User: A phenylalanine sits among the hydrophobic residues of a helix near the end of this target, an ArsR family transcriptional regulator from Nitrososphaerota. The binder is an antibody Fv.

Target: MSANHGQLVFTRFNHTEIAILTLLVKKSLHVRALRRELADNGAVSKHLKHLEELDLIKREKIKGRIINILTPKGRQVAKTFKILVV

Starting design: VH: QVQLVQSGAEVKKPGSSVKVSCKASGYTVSDNLVHWVRQAPGQGLEWIGYILPLLSFIEYNQKFKDKATITADESTNTAYMELSSLRSEDTAVYYCARLDLGENYWGQGTLVTVSS VL: DIQMTQSPSTLSASVGDRVTITCSASSSRYKFHWYQQKPGKAPKLLIYTADNLASGVPARFSGSGSGTEFTLTISSLQPDDFATYYCHQINLFSSTFGQGTKVEVK

Computed backbone of the complex, before any changes:
């Protein structure tokens, strides 16, 4: 019954996932490049999996590397945030 | 064509609540931000918050964090904003909007009047 | 650090006039936009990200500025341009509109 102890502020924010989507608008990137651009190095792979499950990105093997690519749905989501993101 | 249609005007007593609906057509609400903005009579625009339903991602203006609750129902393609503990200062036109770069779609506005 | 100053509050102008409205943002950590609103109507996006013309907006509208100082210009005022104009700063966490500039018939 202790539901209140597990509530954290960051469960209300998926800002890293939005940052990933906006980076991928400019260029499709592998995970190493995304980690370089983001402050949340430890969770990038988890966020990519979640975005893939939502059909916002897809993965393509190019020269032995897995490249993360926006789907049309992912591009629409990123577009809707572009008025907000610097 | 993209359209946002809001529920009709409401007259409410202080201390009550109201739920404003915003039905989208011509696009899917779940993968787009829905913003809420209000304008009191003769006043400027105030941003209330936004929701991205697909990610359950919601941001509020701190002024409205205890006043407004923003939700969406993907099955009806409709966003909602509920206002609680209404006061006369909450009398305003409330807008929903889709604010994309280069494209801008607004609901027609919903007048909420709070009076004794 | 959330203060945003828009000026003038009211501007009297004639058709054909060049109209300039200014806005000072609280910091450069926000995107900056301009909106038009006519009485009884919802706001309309004019300029996004300081200087990009929104879809369907006439070319007589332009925006300029960077950092914390921004300007909306109407090169030759038309009858359809008598309205109230708002600057807008926004990011992922917060949003603020300016107080508005009413452009009215001289």
């Amino acid at each position: 019954m202790s539901a209140n102890h597990g509530q954290l502020v960051f469960t209300r924010f998926n800002h890293t996932e939005i940052a990933i989507l906006t980076l991928l608008v400019k260029k499709s990137l592998h995970v190493r490049a995304l980690r370089r651009e983001l402050a949340d190095n430890g969770a990038v792979s988890k966020h990519l999996k979640h975005l893939e499950e939502l059909d916002l990105i897809k993965r393509e093997k190019i020269k032995g590397r897995i490249i993360n690519i926006l789907t049309p749905k992912g591009r629409q989501v990123a577009k809707t945030f572009k008025i907000l993101v610097v | 064509q993209v359209q946002l249609v809001q529920s009709g005007a409401e007259v409410k007593k202080p201390g009550s609540s109201v739920k404003v609906s915003c039905k989208a057509s011509g696009y899917t609400v779940s993968d787009n931000l829905v913003h809420w903005v209000r304008q009191a009579p003769g006043q400027g625009l105030e941003w209330i918050g936004y929701i991205l339903p697909l990610l359950s991602f919601i941001e509020y203006n701190q002024k409205f964090k205890d006043k407004a609750t923003i939700t969406a129902d993907e099955s009806t393609n409709t966003a909602y904003m509920e206002l609680s503990s209404l006061r006369s200062e909450d009398t305003a036109v409330y807008y929903c909007a889709r604010l994309d770069l280069g494209e801008n779609y607004w609901g027609q506005g919903t007048l909420v009047t709070v009076s004794s | 650090d959330i203060q945003m100053t828009q000026s003038p509050s009211t501007l009297s102008a004639s058709v054909g006039d060049r109209v300039t409205i200014t806005c000072s943002a609280s910091s450069s950590r926000y995107k900056f936009h301009w909106y038009q609103q006519k009485p009884g109507k919802a706001p309309k996006l004019l300029i996004y990200t300081a200087d990009n013309l929104a879809s369907g907006v006439p070319a007589r509208f332009s925006g300029s500025g960077s950092g914390t100082e921004f300007t909306l210009t109407i090169s030759s005022l038309q009858p359809d341009d008598f309205a109230t104009y708002y600057c807008h700063q926004i990011n992922l966490f917060s949003s603020t509109f300016g107080q508005g500039t009413k452009v009215e018939v001289k």

How do they meet?

Expert: That residue, target Phe81, contacts heavy-chain Leu33, Tyr50, Leu52 and Phe57 and light-chain Leu92. Numbering runs sequentially along each chain. Every structure and binding effect here is computed, not measured.

User: Heavy-chain Leu55, in CDR-H2, rests against target Leu54. Does Leu55 to Asn disrupt association?

Expert: Yes, predicted association is disrupted. The variant has no reliable pose, so its contacts are unknown. A polar amide probably suits this hydrophobic spot poorly.

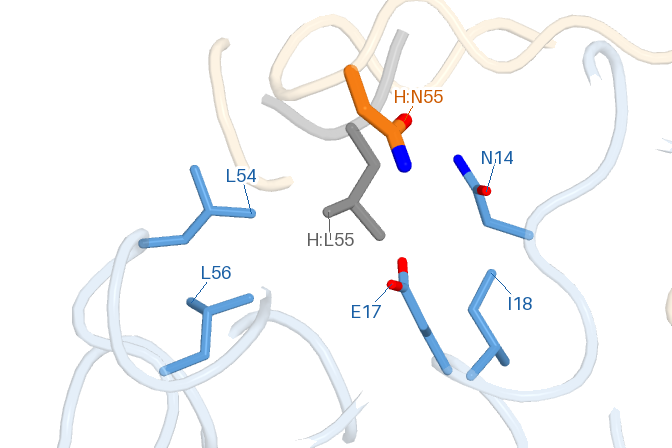
Heavy-chain Leu55 (gray) to Asn (orange), overlaid on the earlier pose, with target Asn14, Glu17, Ile18, Leu54 and Leu56 in blue. Dashes in these pictures mark polar contacts in a single prediction; the text counts only contacts that most of the models share.

User: Heavy-chain Arg98, in CDR-H3, grazes target Gln76. Does Arg98 to Gly compromise binding?

Expert: Yes, it is predicted to, and the pose becomes uncertain. So faint a contact hardly explains that; flexible glycine may leave the loop less well supported.

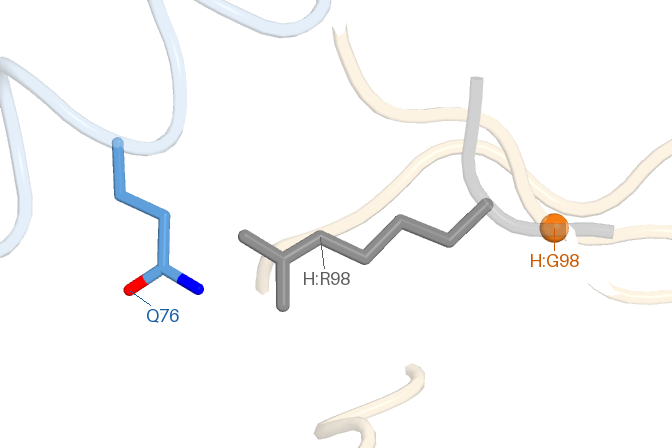
Heavy-chain Arg98 to Gly, with target Gln76.

User: Heavy-chain Leu54, in CDR-H2, lies against target Lys73. Is the Leu54 to Ile variant a stronger binder?

Expert: No, it is expected to bind about as well. Isoleucine keeps that contact, though light-chain Leu92 loses target Leu84. Either isomer seems able to pack against the lysine. The starting design remains the running best.

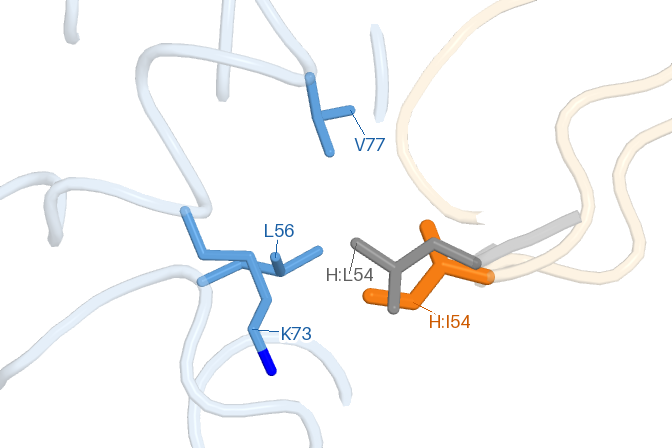
Heavy-chain Leu54 to Ile, overlaid on the new pose, with target Leu56, Lys73 and Val77.

User: Heavy-chain Asn32, in CDR-H1, touches and hydrogen-bonds to target Gln76. Does Asn32 to Leu weaken or strengthen the grip?

Expert: It weakens the predicted grip, and no dependable pose emerges. Leucine's side chain cannot hydrogen-bond, so it is probably a poorer neighbor for glutamine.

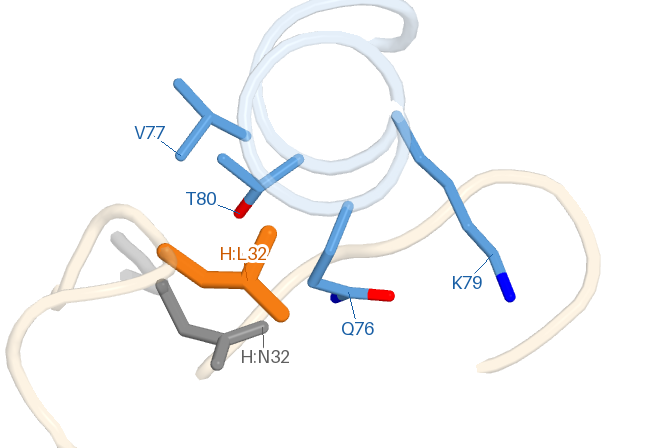
Heavy-chain Asn32 to Leu, overlaid on the earlier pose, with target Gln76, Val77, Lys79 and Thr80.

User: Heavy-chain Ile58, in CDR-H2, has no lasting target contact. What does Ile58 to Val do to affinity?

Expert: It raises predicted affinity, and this variant becomes the running best. Valine also stays clear of the target, while light-chain Lys31 loses its packing on target Leu84. The contacts don't explain the gain.

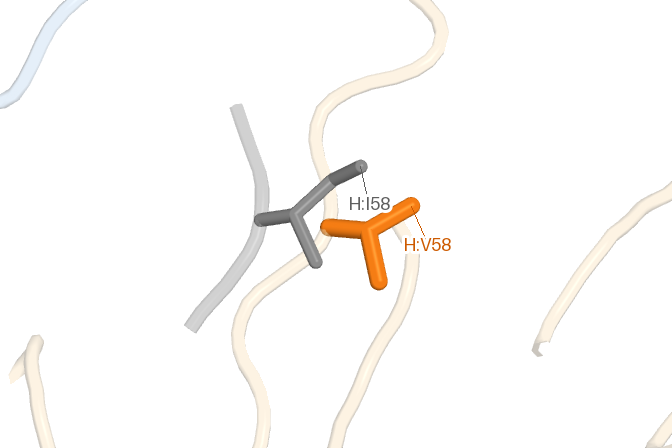
Heavy-chain Ile58 to Val, with no target residue near enough to draw.

User: Next door, heavy-chain Phe57 spans target Phe13, Asn14, His15, Ile18 and Phe81. Does Phe57 to Leu disrupt association?

Expert: Yes, modelled association suffers. Leucine reaches only Asn14 and Phe81. Despite added packing elsewhere, heavy-chain Tyr50 loses target Phe81 and heavy-chain Glu59 loses its hydrogen bond to target His15. This patch seems to need a broad ring.

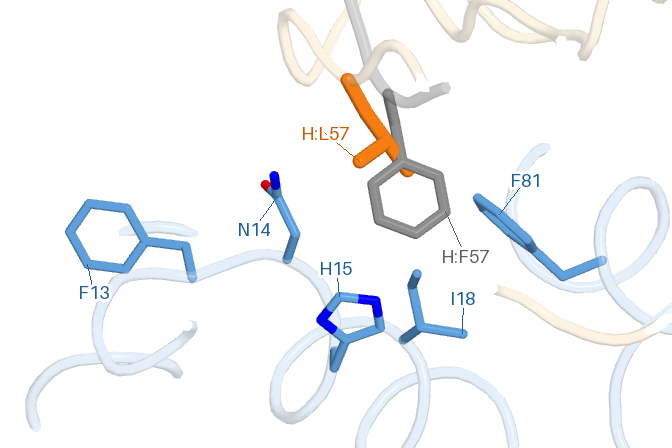
Heavy-chain Phe57 to Leu, with target Phe13, Asn14, His15, Ile18 and Phe81.

User: Light-chain Arg29, in CDR-L1, brushes target Val86. Does Arg29 to Lys compromise binding relative to the running best?

Expert: No, it's a predicted improvement and is carried forward. Lysine keeps the charge and the faint contact. Heavy-chain Leu55 gains target Val77, a backbone hydrogen bond to target Thr80 passes from heavy-chain Leu33 to Asp31, and two contacts with target Lys82 disappear. These shifts offer no clear cause.

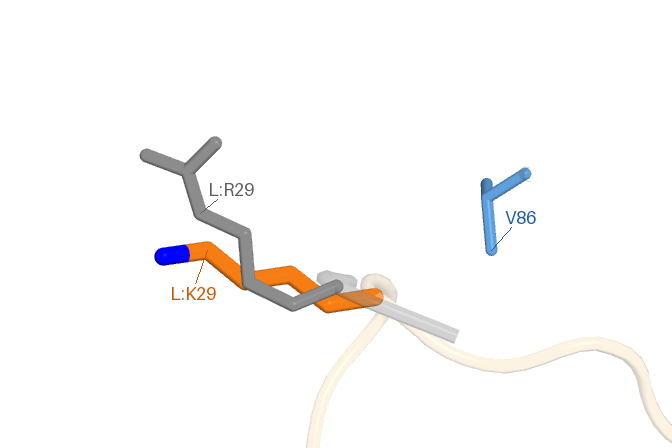
Light-chain Arg29 to Lys, with target Val86.

User: Heavy-chain Phe57 still covers the patch from target Phe13 to Phe81. Is the Phe57 to Ser variant a stronger binder?

Expert: No, it is predicted to be far weaker. Serine only skims target Thr11, Phe13 and Phe81, and heavy-chain Glu59 again loses its hydrogen bond. As with leucine, a smaller side chain apparently leaves the patch uncovered and may unsettle that bond.

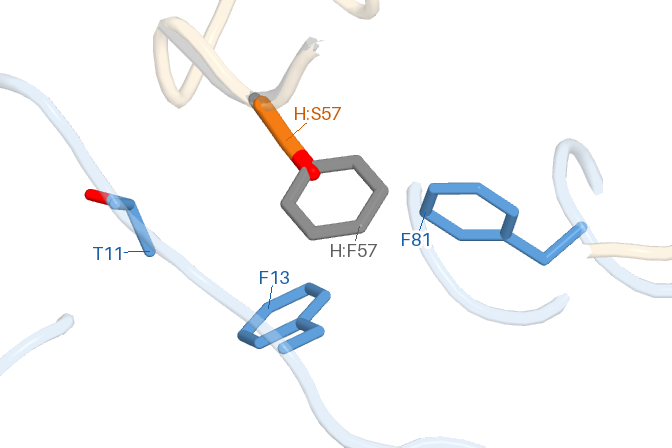
Heavy-chain Phe57 to Ser, overlaid on the new pose, with target Thr11, Phe13 and Phe81.

User: Heavy-chain Leu52, in CDR-H2, sits against target Val77 and Phe81. Does Leu52 to Phe weaken or strengthen the grip?

Expert: It weakens the computed grip. The ring keeps both contacts and adds target Thr80, but heavy-chain Asp31 stops packing on target Gln76. The extra bulk may crowd the helix.

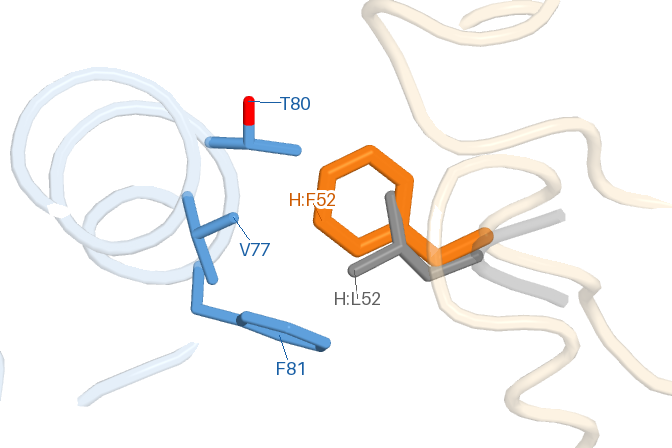
Heavy-chain Leu52 to Phe, with target Val77, Thr80 and Phe81.

User: Light-chain Asn91, in CDR-L3, makes a glancing contact with target Leu84. What does Asn91 to Asp do to affinity?

Expert: It sharply reduces predicted affinity. The faint contact persists, while others reshuffle and heavy-chain Leu55 loses target Val77. Aspartate is nearly the same shape, so the likely cost is a negative charge beside a hydrophobic surface.

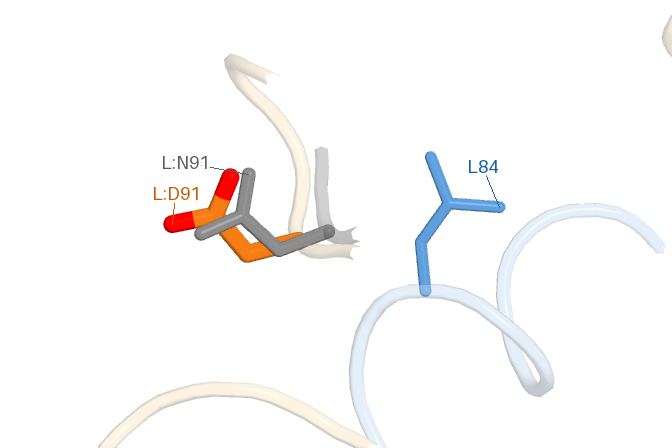
Light-chain Asn91 to Asp, with target Leu84.

User: Heavy-chain Glu59, in CDR-H2, hydrogen-bonds to target His15. Does Glu59 to Asp disrupt association?

Expert: Yes, predicted association is impaired. The bond survives, but amid other gains and losses, heavy-chain Leu33 leaves target Leu84 and heavy-chain Leu55 leaves target Val77. Reaching the histidine with a shorter side chain may strain the surrounding fit.

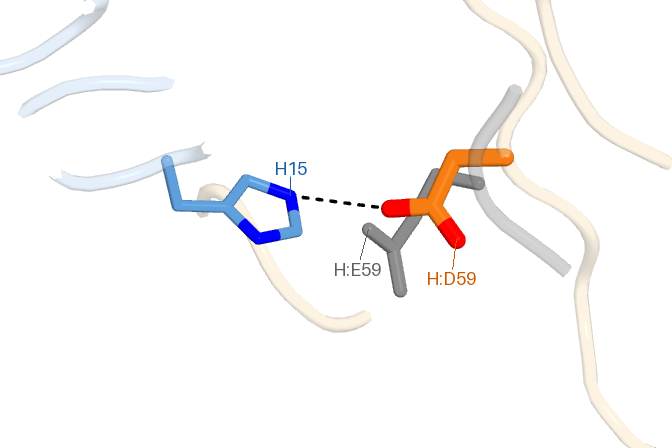
Heavy-chain Glu59 to Asp, with target His15.

User: Light-chain Phe93, in CDR-L3, leans on that same histidine. Does Phe93 to Tyr compromise binding?

Expert: No, predicted binding improves, making this the running best. Tyrosine keeps the ring against target His15. Its hydroxyl may suit the polar surroundings, though no new hydrogen bond appears to support that idea.

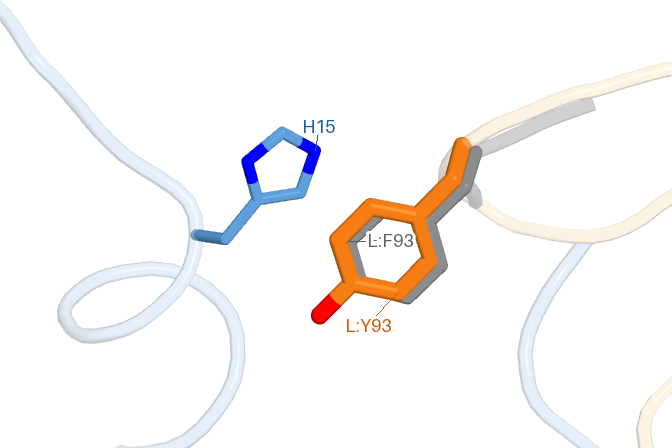
Light-chain Phe93 to Tyr, with target His15.

User: Light-chain Lys31, in CDR-L1, now hydrogen-bonds to the backbone of target Lys82 and Ile83 and packs against Ile83. Is the Lys31 to Arg variant a stronger binder?

Expert: No, modelled binding is about equal, so lysine stays. Arginine keeps those contacts, adds a bond to target Val85's backbone and touches target Leu84. Either long, positive side chain seems adequate for the carbonyls at this helix end.

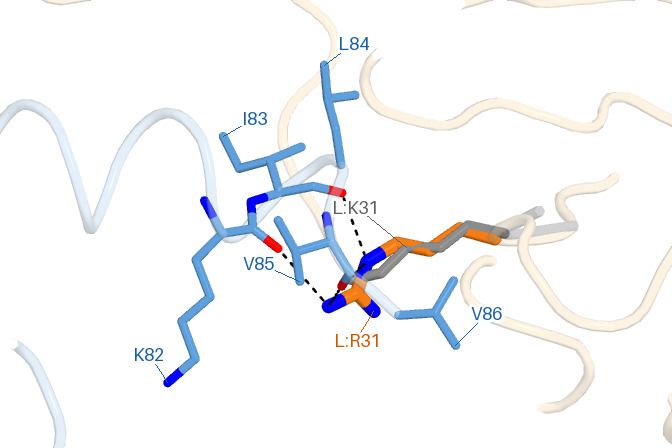
Light-chain Lys31 to Arg, with target Lys82, Ile83, Leu84, Val85 and Val86.

User: Heavy-chain Leu55 now nestles among target Phe13, Leu56 and Val77. Does Leu55 to Ile weaken or strengthen the grip?

Expert: It greatly weakens the predicted grip. Isoleucine keeps Phe13 and Val77 but misses Leu56. Nearby heavy-chain leucines gain contacts, while light-chain Leu92 loses target Val85. Taken with asparagine, this suggests that leucine's shape matters as well as its hydrophobicity, since isoleucine branches closer to the backbone.

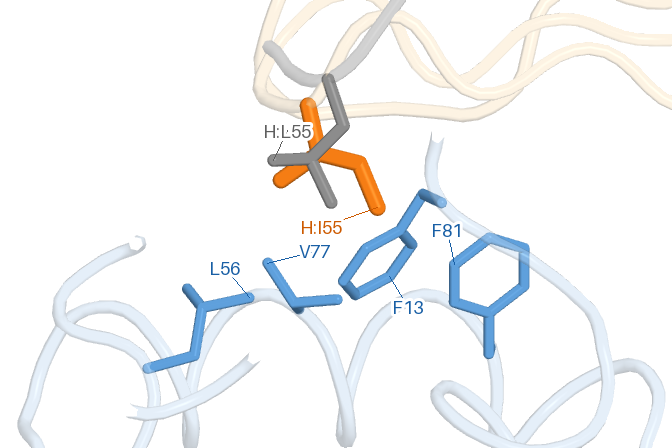
Heavy-chain Leu55 to Ile, with target Phe13, Leu56, Val77 and Phe81.

User: In the running best, heavy-chain Leu52 packs only against target Phe81. What does Leu52 to Phe do to affinity in this setting?

Expert: It reduces predicted affinity, this time severely. The ring again touches target Val77, Thr80 and Phe81. Heavy-chain Asp31 again loses target Gln76, and heavy-chain Leu55 loses target Leu56. The larger residue seems to gain contacts at its neighbors' expense.

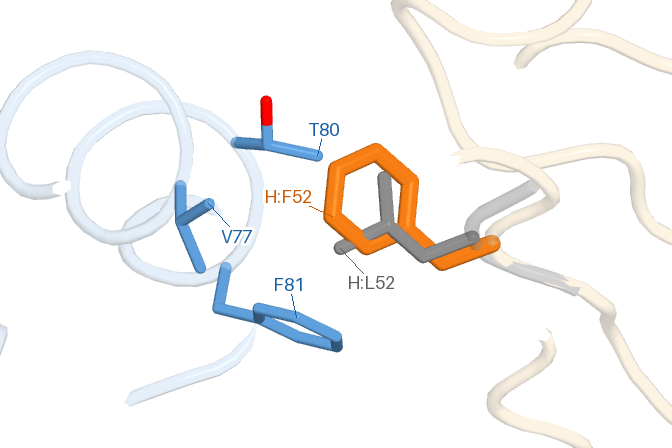
Heavy-chain Leu52 to Phe in this setting, with target Val77, Thr80 and Phe81.

User: Light-chain Ile90, in CDR-L3, presses on target Leu84. Does Ile90 to Leu disrupt association?

Expert: Yes, predicted association is badly disrupted. Leucine still meets Leu84, but heavy-chain Leu55 trades target Leu56 and Val77 for target Leu54, among other shifts. The different branching may nudge the target out of its seat.

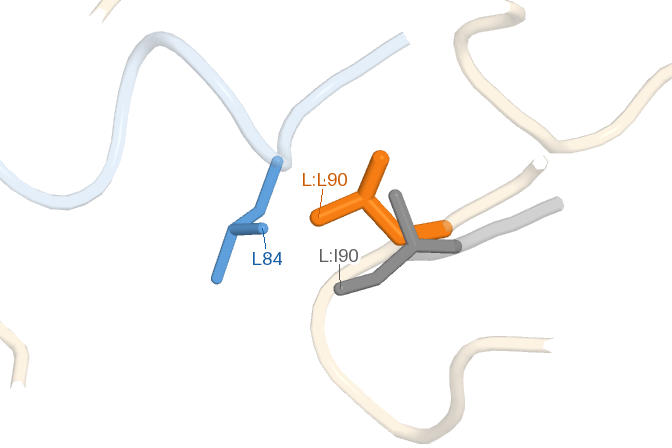
Light-chain Ile90 to Leu, with target Leu84.

User: Heavy-chain Tyr50, in CDR-H2, lies against target Phe81 and Leu84. Does Tyr50 to Ser compromise binding?

Expert: Yes, predicted binding is far worse, with no trustworthy pose. Removing the ring probably leaves a gap beside both hydrophobic residues.

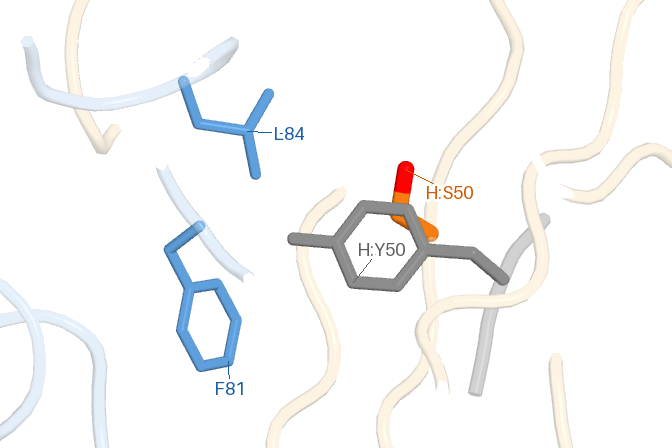
Heavy-chain Tyr50 to Ser, with target Phe81 and Leu84.

User: Which design is best overall?

Expert: The one combining heavy-chain Ile58 to Val with light-chain Arg29 to Lys and Phe93 to Tyr. It is predicted to bind far better than the start, with a confidently modelled interface.

Final design: VH: QVQLVQSGAEVKKPGSSVKVSCKASGYTVSDNLVHWVRQAPGQGLEWIGYILPLLSFVEYNQKFKDKATITADESTNTAYMELSSLRSEDTAVYYCARLDLGENYWGQGTLVTVSS VL: DIQMTQSPSTLSASVGDRVTITCSASSSKYKFHWYQQKPGKAPKLLIYTADNLASGVPARFSGSGSGTEFTLTISSLQPDDFATYYCHQINLYSSTFGQGTKVEVK

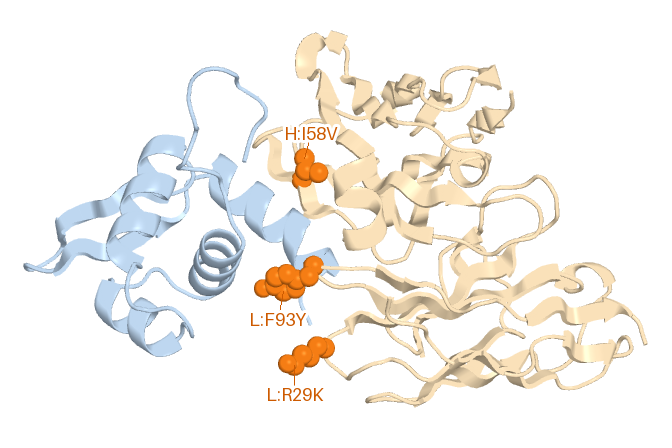
The final complex, with the target pale blue, the binder pale orange and the mutated side chains as orange spheres.

User: What does this target want from a binder?

Expert: The predictions favor closely fitted hydrophobic cover for target Phe81 and Leu84, supplied by heavy-chain Leu33, Tyr50, Leu52 and Phe57 and light-chain Ile90 and Leu92. They favor aromatic rings at heavy-chain 50 and 57, leucine at heavy-chain 52 and 55, and isoleucine at light-chain 90.

Around that core, they favor heavy-chain Glu59 and light-chain Tyr93 at target His15, heavy-chain Asn32 near target Gln76, and lysine or arginine at light-chain 31 for the target's backbone. Heavy-chain Val58 and Arg98 and light-chain Lys29 are preferred despite little or no contact.

They argue against shrinking the rings, enlarging heavy-chain 52, placing a polar residue at heavy-chain 55 or a negative charge at light-chain 91, and treating leucine and isoleucine as interchangeable, a swap tolerated here only at heavy-chain 54.